# Mutating a nanobody against a DUF4440 domain-containing protein

The target was a DUF4440 domain-containing protein from Bacteroidota.

Target sequence: MKKLILFLLLSIVCKVNAQTEKDKSQILSILDQQTKAWNNGDVSNFMKGYWESDSLMYIGKSGVTYGYNKTLENYKKNYPNKAAMGTLAFDIIKVNFIASNACFVVGKWHLTRPEKGDIGGHYTLLWKKINGEWVIVADHSS

Starting nanobody sequence (numbered sequentially along the chain): DVQLQASGGGSVQAGGSLRLSCVASQNLDLFNVLGWYRQVPGSQRERVALIEDGKPYYAGSVEGRFTISRDNAKNSIYLQMNNLKPEDSAVYYCRAVRNSEYWGQGTQVTVSS

Predicted structure:
């Protein structure tokens, strides 16, 4: 009885840990795909990591932008060519699941821009699992 | 995972030459940026030379004296350093960028006057 209950509890913990690692891998894969899209000059594919909703929140130096389409428009305006886009790299500092369907990510970003000068900063990302897919619902980049 | 192994540093008199090498554990075509940076104690790393999407770029202080190159068959990036000056003395680090930054361990270059 006690050994069977312990075995069942250990099996449940192993399954929860496996799902958490799968979710973490998916989030990191989306971030990797975002850097690939950016580094190919493809802002539209970069945007596919974001929640396609009017409720998406992007917080930058100039304030809060609401909505996927406005965020995409701002990226195209602020990064109109390869010289401005540069080569993007991320350094992921923390991946913290706050619920089974919500994750908080802290990272650094850096643009190598040989012609315009390098820029970089930090971000915090709130992720949610919506309809089985992980998406960024809030992004605060400085 | 990406590993970068830097070598080729040493001591040389002013006016001399050295060739730095950096071997990557993966195909160089995976990286958008391949480059060399340098650092003296107490300072930030500074860019020396890089290749971004096949185009080379140089810091003004080394332009005309240094040449960055690559050999895909050997997974290697090189820095040919000619007409070396005491101001070029530093630890030289190779760098590769794809989704993240990857750095070599550094190789010391010392130029005596």
């Amino acid at each position: 009885m006690k050994k069977l209950i312990l075995f069942l509890l250990l099996s449940i913990v192993c399954k929860v840990n496996a799902q958490t690692e799968k979710d973490k891998s998916q989030i990191l894969s989306i971030l990797d795909q975002q850097t690939k899209a950016w580094n190919n000059g493809d802002v539209s594919n970069f945007m596919k990591g974001y929640w396609e909703s009017d409720s998406l929140m992007y917080i930058g130096k100039s304030g809060v932008t609401y909505g996927y389409n406005k965020t995409l428009e701002n990226y195209k305006k602020n990064y109109p060519n390869k010289a401005a886009m540069g080569t993007l790299a991320f350094d992921i500092i923390k991946v913290n699941f706050i619920a089974s369907n919500a994750c908080f990510v802290v990272g650094k970003w850096h643009l190598t821009r040989p012609e315009k000068g390098d820029i970089g900063g930090h971000y915090t990302l709130l992720w949610k699992k919506i309809n089985g897919e992980w998406v960024i619902v809030a992004d605060h980049s400085s | 995972d990406v590993q970068l192994q830097a070598s080729g540093g040493g001591s040389v008199q002013a006016g001399g030459s050295l060739r730095l090498s950096c071997v990557a554990s993966q195909n160089l075509d995976l990286f958008n940026v391949l480059g060399w940076y340098r650092q003296v104690p107490g300072s930030q790393r500074e860019r020396v030379a890089l290749i971004e999407d096949g185009k080379p770029y140089y810091a003004g202080s080394v332009e005309g004296r240094f040449t960055i190159s690559r050999d895909n068959a050997k997974n290697s990036i090189y820095l040919q350093m000619n007409n070396l000056k005491p101001e070029d003395s530093a630890v030289y680090y190779c760098r590769a960028v794809r989704n993240s930054e990857y750095w070599g361990q550094g190789t010391q270059v010392t130029v005596s006057s």

All structures and binding outcomes described here came from computation, and none was measured.

## Trial 1: E101L

Glu101, in the nanobody's CDR3, only grazed target Ala89 and His110. With E101L, predicted affinity increased greatly, and the variant became the parent sequence.

Leu101 packed against both strand residues, which probably suited a nonpolar side chain better than a carboxylate that is costly to shield from water. Elsewhere, nanobody Tyr37 and Arg95 bonded to target Asp118 and nanobody Arg47 met target Pro114, while nanobody Asp53 lost its salt bridge to target Lys82.

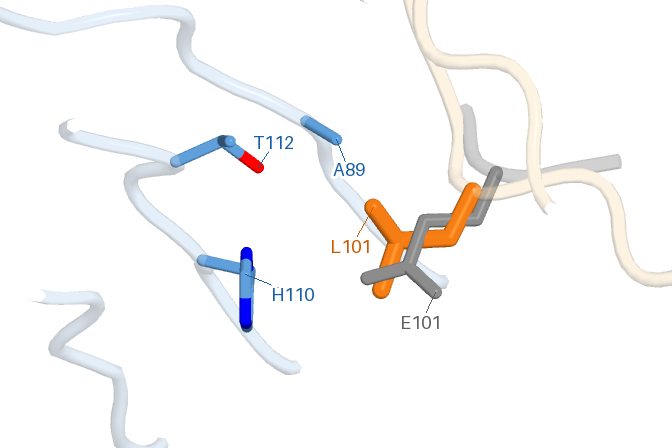
E101L, with the old side chain in gray, the new one in orange, and target Ala89, His110 and Thr112 in blue. These views use one predicted model apiece and draw its polar contacts as dashes; some don't hold up in repeat predictions, and the text doesn't count them.

## Trial 2: E52R, S100G and L101E

In CDR2, Glu52 rested on target Pro114. In CDR3, Ser100 hydrogen-bonded to the backbone of target Phe90, and Leu101 covered target Ala89 and His110. The triple mutant ranked far lower and was dropped.

Arg52 made hydrogen bonds to target Lys82, Gly86 and Thr87, but Gly100 had no hydroxyl to offer and Glu101 gave up the leucine's packing. Undoing the first trial plausibly explained much of the decline.

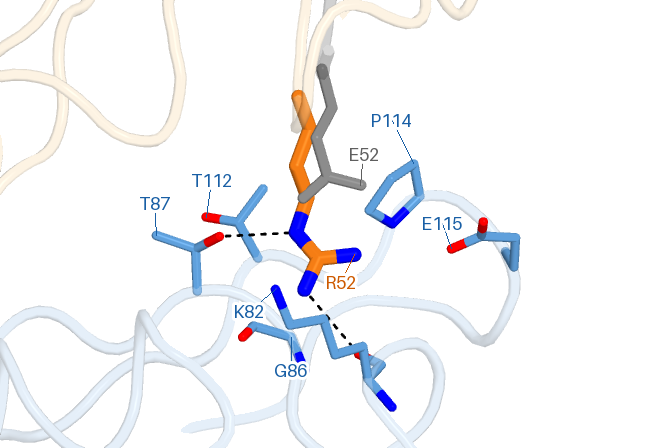
E52R near target Lys82, Gly86, Thr87 and Pro114.

## Trial 3: Y57D and R95Y

CDR2 Tyr57 lay against target Pro114 and Glu115, while CDR3 Arg95 made a hydrogen bond to target Thr112 and a salt bridge to Asp118. Computed binding went down sharply, and the parent sequence was kept.

The variant could not be placed reliably on the target. Adding a negative charge and removing a positive one near two target carboxylates may have been unfavorable.

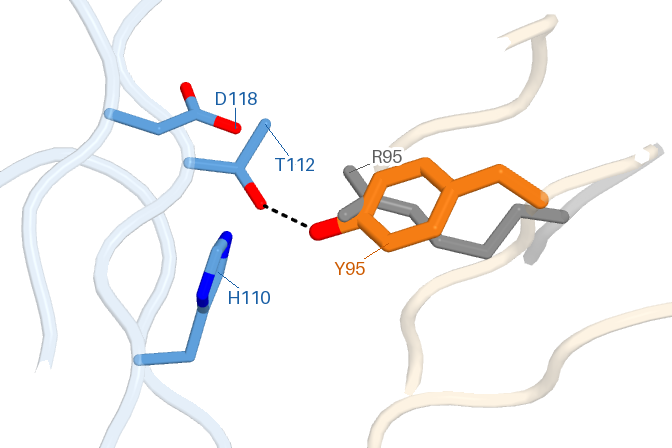
R95Y with target His110, Thr112 and Asp118.

## Trial 4: D29N, E52M and R98Q

CDR1 Asp29 had no lasting contact, CDR2 Glu52 touched target Pro114, and CDR3 Arg98 made a backbone hydrogen bond with target Asn39. This combination heavily underperformed in silico and was discarded.

No dependable binding geometry emerged, so the contacts could not show which mutation was responsible.

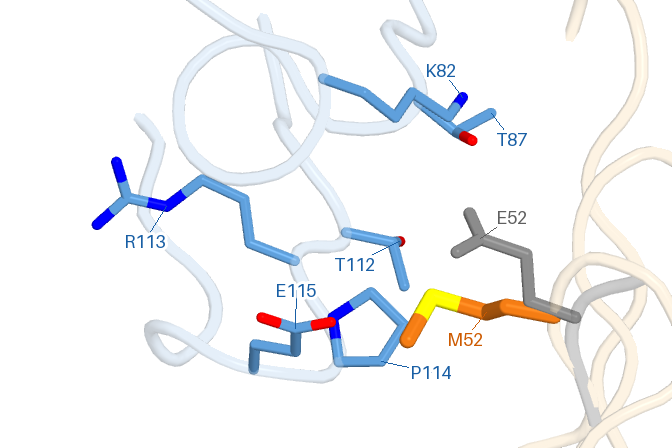
E52M, with the variant laid onto the earlier design's pose, near target Thr87, Thr112 and Pro114.

## Trial 5: E52M and N99F

Nanobody Glu52 sat against target Pro114. CDR3 Asn99 hydrogen-bonded to Asp32 on a target helix and paired, backbone to backbone, with target Phe90. Predicted affinity decreased steeply, leaving the parent sequence in place.

The modelled complex was too uncertain to interpret. Phenylalanine cannot reproduce asparagine's side-chain hydrogen bond, but either mutation could have contributed.

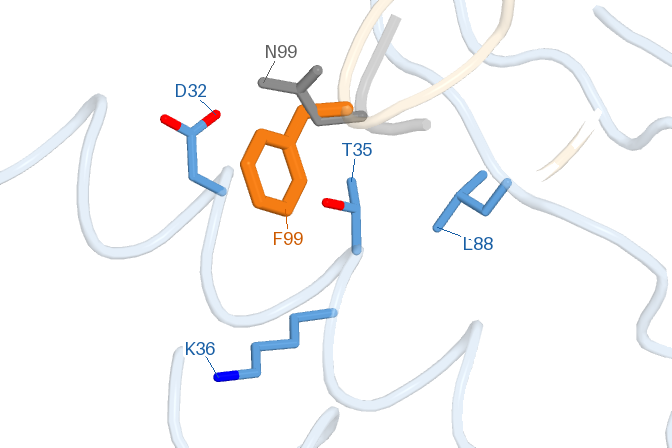
N99F near target Asp32, Thr35, Lys36 and Leu88.

## Trial 6: N99F

Here only nanobody Asn99, the partner of target Asp32 and Phe90, was replaced. The single mutant ranked far lower and was not retained.

Its placement on the target was unresolved. N99F was therefore enough to cause a large predicted loss in this parent sequence, without any change at position 52.

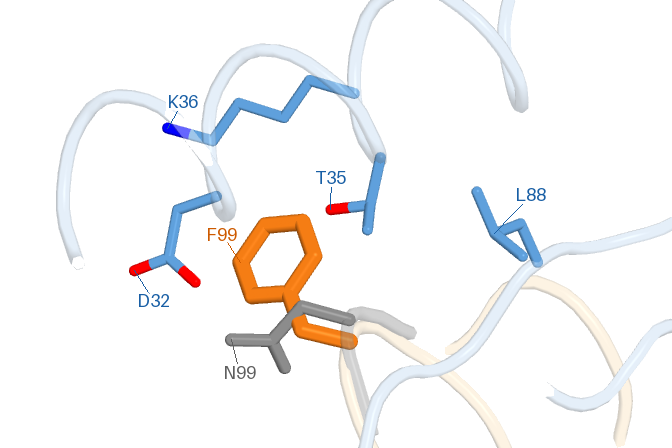
N99F with target Asp32, Thr35, Lys36 and Leu88.

## Trial 7: N32Y and N99F

CDR1 Asn32 contacted target Thr87, and nanobody Asn99 still bonded to target Asp32 and Phe90. The double mutant outperformed the parent sequence in silico and replaced it.

Tyr32 spanned target Asn39 and Thr87. Phe99 kept the backbone bond and nestled among target Leu31, Asp32, Thr35, Phe90 and Ile92, a largely nonpolar site between helix and strand. Nanobody Val97 and Arg98 each lost a contact. Given the result for N99F alone, Tyr32 made the difference, perhaps by steadying an arrangement in which the phenyl ring could be buried. N32Y was not tested by itself.

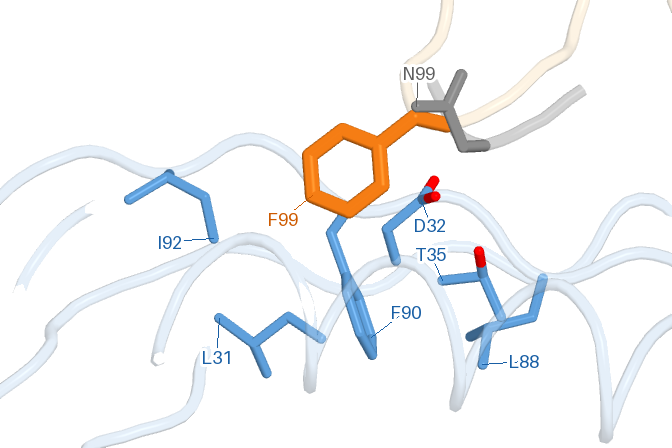
N99F among target Leu31, Asp32, Thr35, Phe90 and Ile92.

## Trial 8: E52M

In the new parent sequence, Glu52 hydrogen-bonded to target Thr87. E52M left computed binding about the same and was not adopted.

Met52 leaned on target Gly86 and Pro114, while nanobody Leu50 lost its contact with that proline and nanobody Arg95 lost its salt bridge. The gains and losses may have cancelled out.

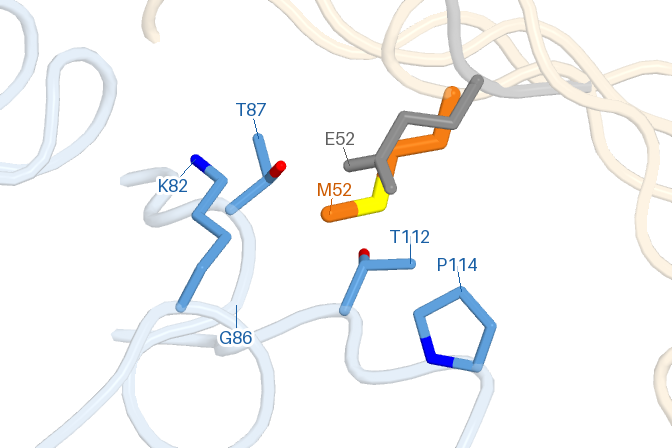
E52M beside target Gly86, Thr87 and Pro114.

## Trial 9: Y57R and S100R

Nanobody Tyr57 lay on target Pro114, and nanobody Ser100 bonded to the backbone of target Phe90. Together the mutations were predicted to diminish binding greatly, and neither was kept.

Arg57 formed a salt bridge with target Glu115, as did Arg100 with target Asp32. However, the serine's bond disappeared, and nanobody Phe99 no longer packed against target Leu31 and Phe90. The new charge pairs probably could not repay the disruption around that ring.

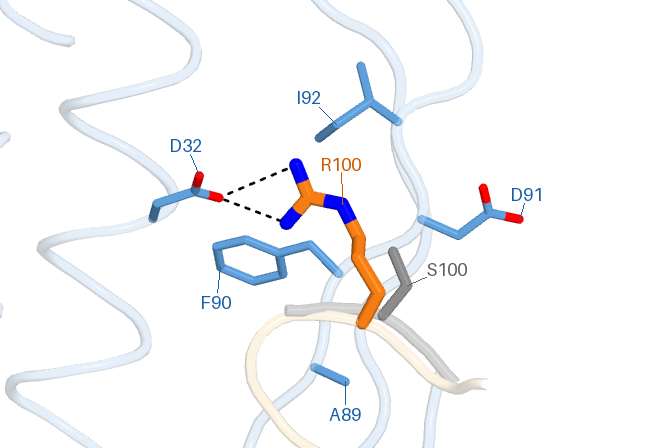
S100R near target Asp32, Phe90 and Asp91.

## Trial 10: D29N and V97T

Nanobody Asp29 had no stable partner, and CDR3 Val97 only brushed target Thr87, Ala89 and Thr112. The variant ranked far lower, so the parent sequence stood.

Asn29 stayed unengaged, Thr97 brushed the same residues, and nanobody Tyr57 gained contact with target Glu115. These small differences did not explain the result.

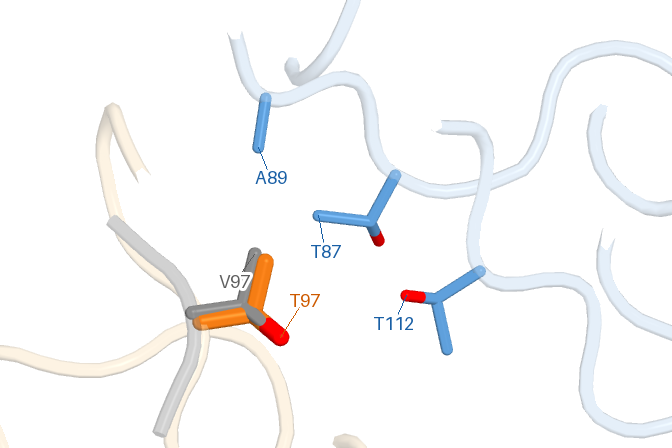
V97T with target Thr87, Ala89 and Thr112.

## Trial 11: R95Q

Nanobody Arg95 hydrogen-bonded to target Thr112 and paired with the charge of target Asp118. With R95Q, predicted affinity decreased markedly, and the variant was set aside.

The shorter, neutral Gln95 made no persistent contact. Framework Arg47 took up a salt bridge to target Asp118, but in this background that apparently did not compensate.

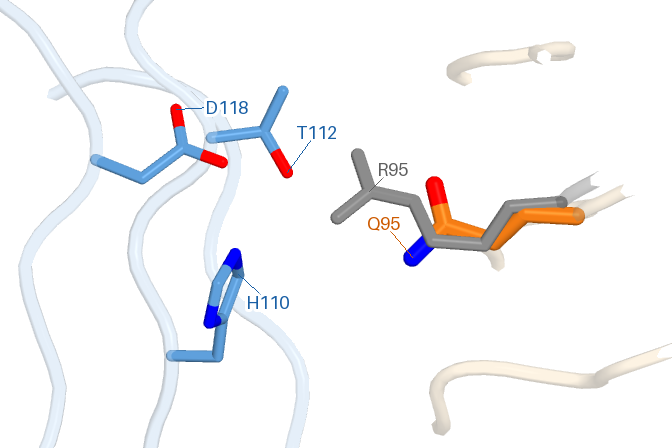
R95Q near target His110, Thr112 and Asp118.

## Trial 12: F99A

Nanobody Phe99 filled the site lined by target Leu31, Asp32, Thr35, Phe90 and Ile92. Trimming it to alanine sent computed binding far down, so phenylalanine stayed.

Ala99 preserved the backbone bond to target Phe90 but none of the packing, suggesting that the buried ring itself mattered greatly.

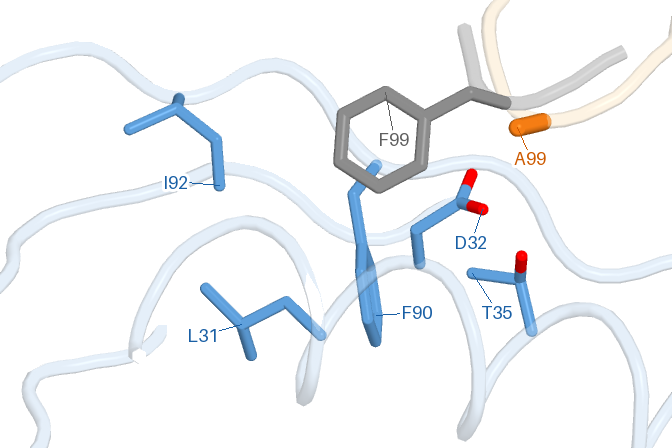
F99A among target Leu31, Thr35, Phe90 and Ile92.

## Trial 13: E52I and L101K

Nanobody Glu52 bonded to target Thr87, and nanobody Leu101 packed against target Ala89 and His110. The pair of mutations underperformed in silico by a wide margin and was rejected.

No trustworthy pose was obtained. Lysine, like glutamate before it, may have put a charge where a nonpolar group fitted better, although the effect of Ile52 could not be separated.

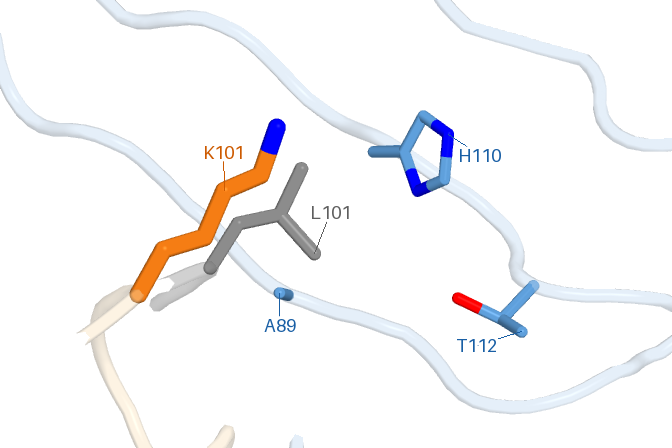
L101K beside target Ala89, His110 and Thr112.

## Trial 14: P56T

CDR2 Pro56 had no consistent contact with the target. Predicted affinity was essentially unchanged by P56T, and the parent sequence kept its proline.

Thr56 found no partner either, as expected for a position outside the interface.

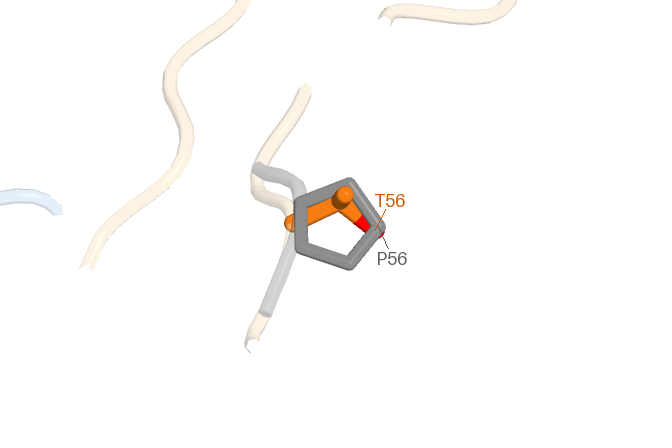
P56T, with no target residue close enough to be drawn.

## Trial 15: E52M, R95Q and V97T

In the nanobody, Glu52 bonded to target Thr87, Arg95 engaged target Thr112 and Asp118, and Val97 skimmed target Thr87, Ala89 and Thr112. The triple mutant ranked higher and became the parent sequence.

Met52 packed across target Gly86, Thr87 and Pro114, Gln95 had no steady partner, and Thr97 remained peripheral. Nanobody Arg47 exchanged a hydrogen bond to the backbone of target Pro114 for a salt bridge to target Asp118, which lost its bond to nanobody Tyr37.

Earlier, E52M had been neutral, while R95Q alone and V97T with D29N had ranked far lower. The mutations thus seemed to depend on one another, possibly through a small shift in how the loops sat, though the contacts did not establish why.

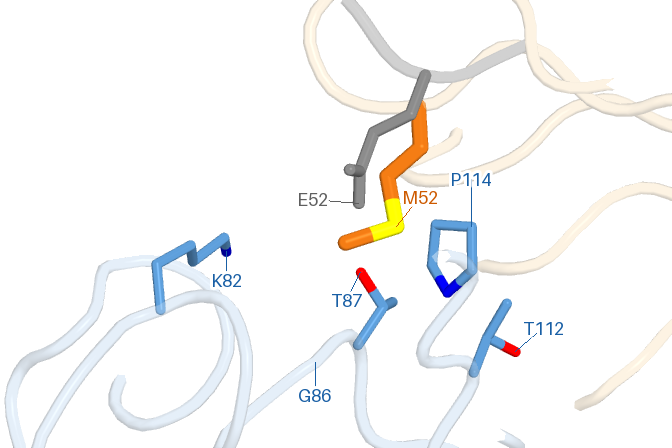
E52M with target Gly86, Thr87, Thr112 and Pro114.

## Trial 16: M52Y

Nanobody Met52 covered target Gly86, Thr87 and Pro114. M52Y ranked about level with the parent sequence and was not carried forward.

Tyr52 hydrogen-bonded to target Thr87 and Thr112 and packed against both and Pro114, while nanobody Leu50 lost its contact with that proline. The added bonds may have done little more than replace bonds to water.

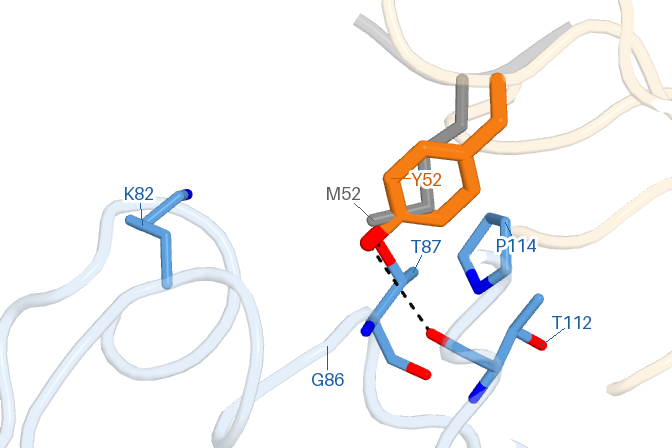
M52Y near target Thr87, Thr112 and Pro114.

## Trial 17: Y32L

CDR1 Tyr32 rested against target Asn39 and Thr87. Y32L was predicted to diminish binding severely, and tyrosine was retained.

Leu32 touched the same residues, so contacts alone did not account for the loss. The broad aromatic ring may have supported the Phe99-containing nanobody in a way that neither leucine nor asparagine could.

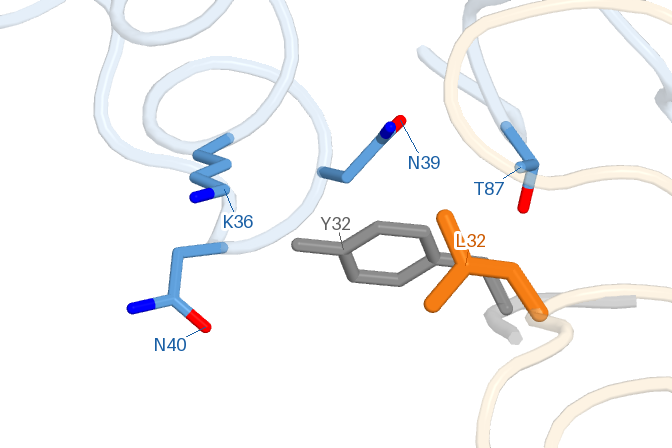
Y32L beside target Asn39 and Thr87.

## The final design

The best design came from trial 15 and carried N32Y, E52M, R95Q, V97T, N99F and L101 in place of Glu101 (E101L). It far outperformed the starting nanobody in silico, and its interface was predicted with confidence.

Final sequence: DVQLQASGGGSVQAGGSLRLSCVASQNLDLFYVLGWYRQVPGSQRERVALIMDGKPYYAGSVEGRFTISRDNAKNSIYLQMNNLKPEDSAVYYCQATRFSLYWGQGTQVTVSS

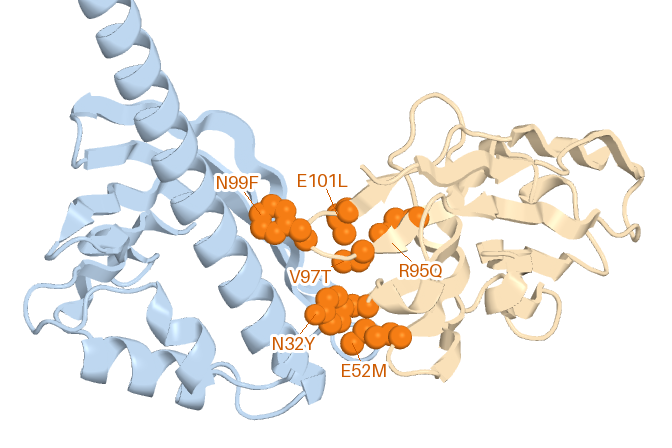
The final complex, with the target in pale blue, the nanobody in pale orange, and side chains that differ from the start as orange spheres.

## What this target wants from a binder

The predictions favored nonpolar packing from CDR3: leucine at 101 against target Ala89 and His110, and phenylalanine at 99 between the target's Leu31–Thr35 helix segment and its Phe90–Ile92 strand. That phenylalanine was favored only alongside tyrosine at nanobody position 32, over target Asn39 and Thr87. Hydrogen bonds from the backbone of nanobody residue 99 and from Ser100 to the backbone of target Phe90 completed this patch.

Around target Pro114, the preferred design used nanobody Leu50, Tyr57 and either methionine or tyrosine at 52. Each improved design also offered target Asp118 an arginine, from nanobody position 95 or 47.

The predictions disfavored smaller side chains in place of the Tyr32–Phe99 pair, as well as variants with a charge at 57 or 101 or without Ser100, although most of the latter carried several mutations. Removing Arg95 was favored only together with Met52 and Thr97. Extra salt bridges and hydrogen bonds did not reliably raise predicted affinity, and a mutation that ranked lower alone could still rank higher in combination.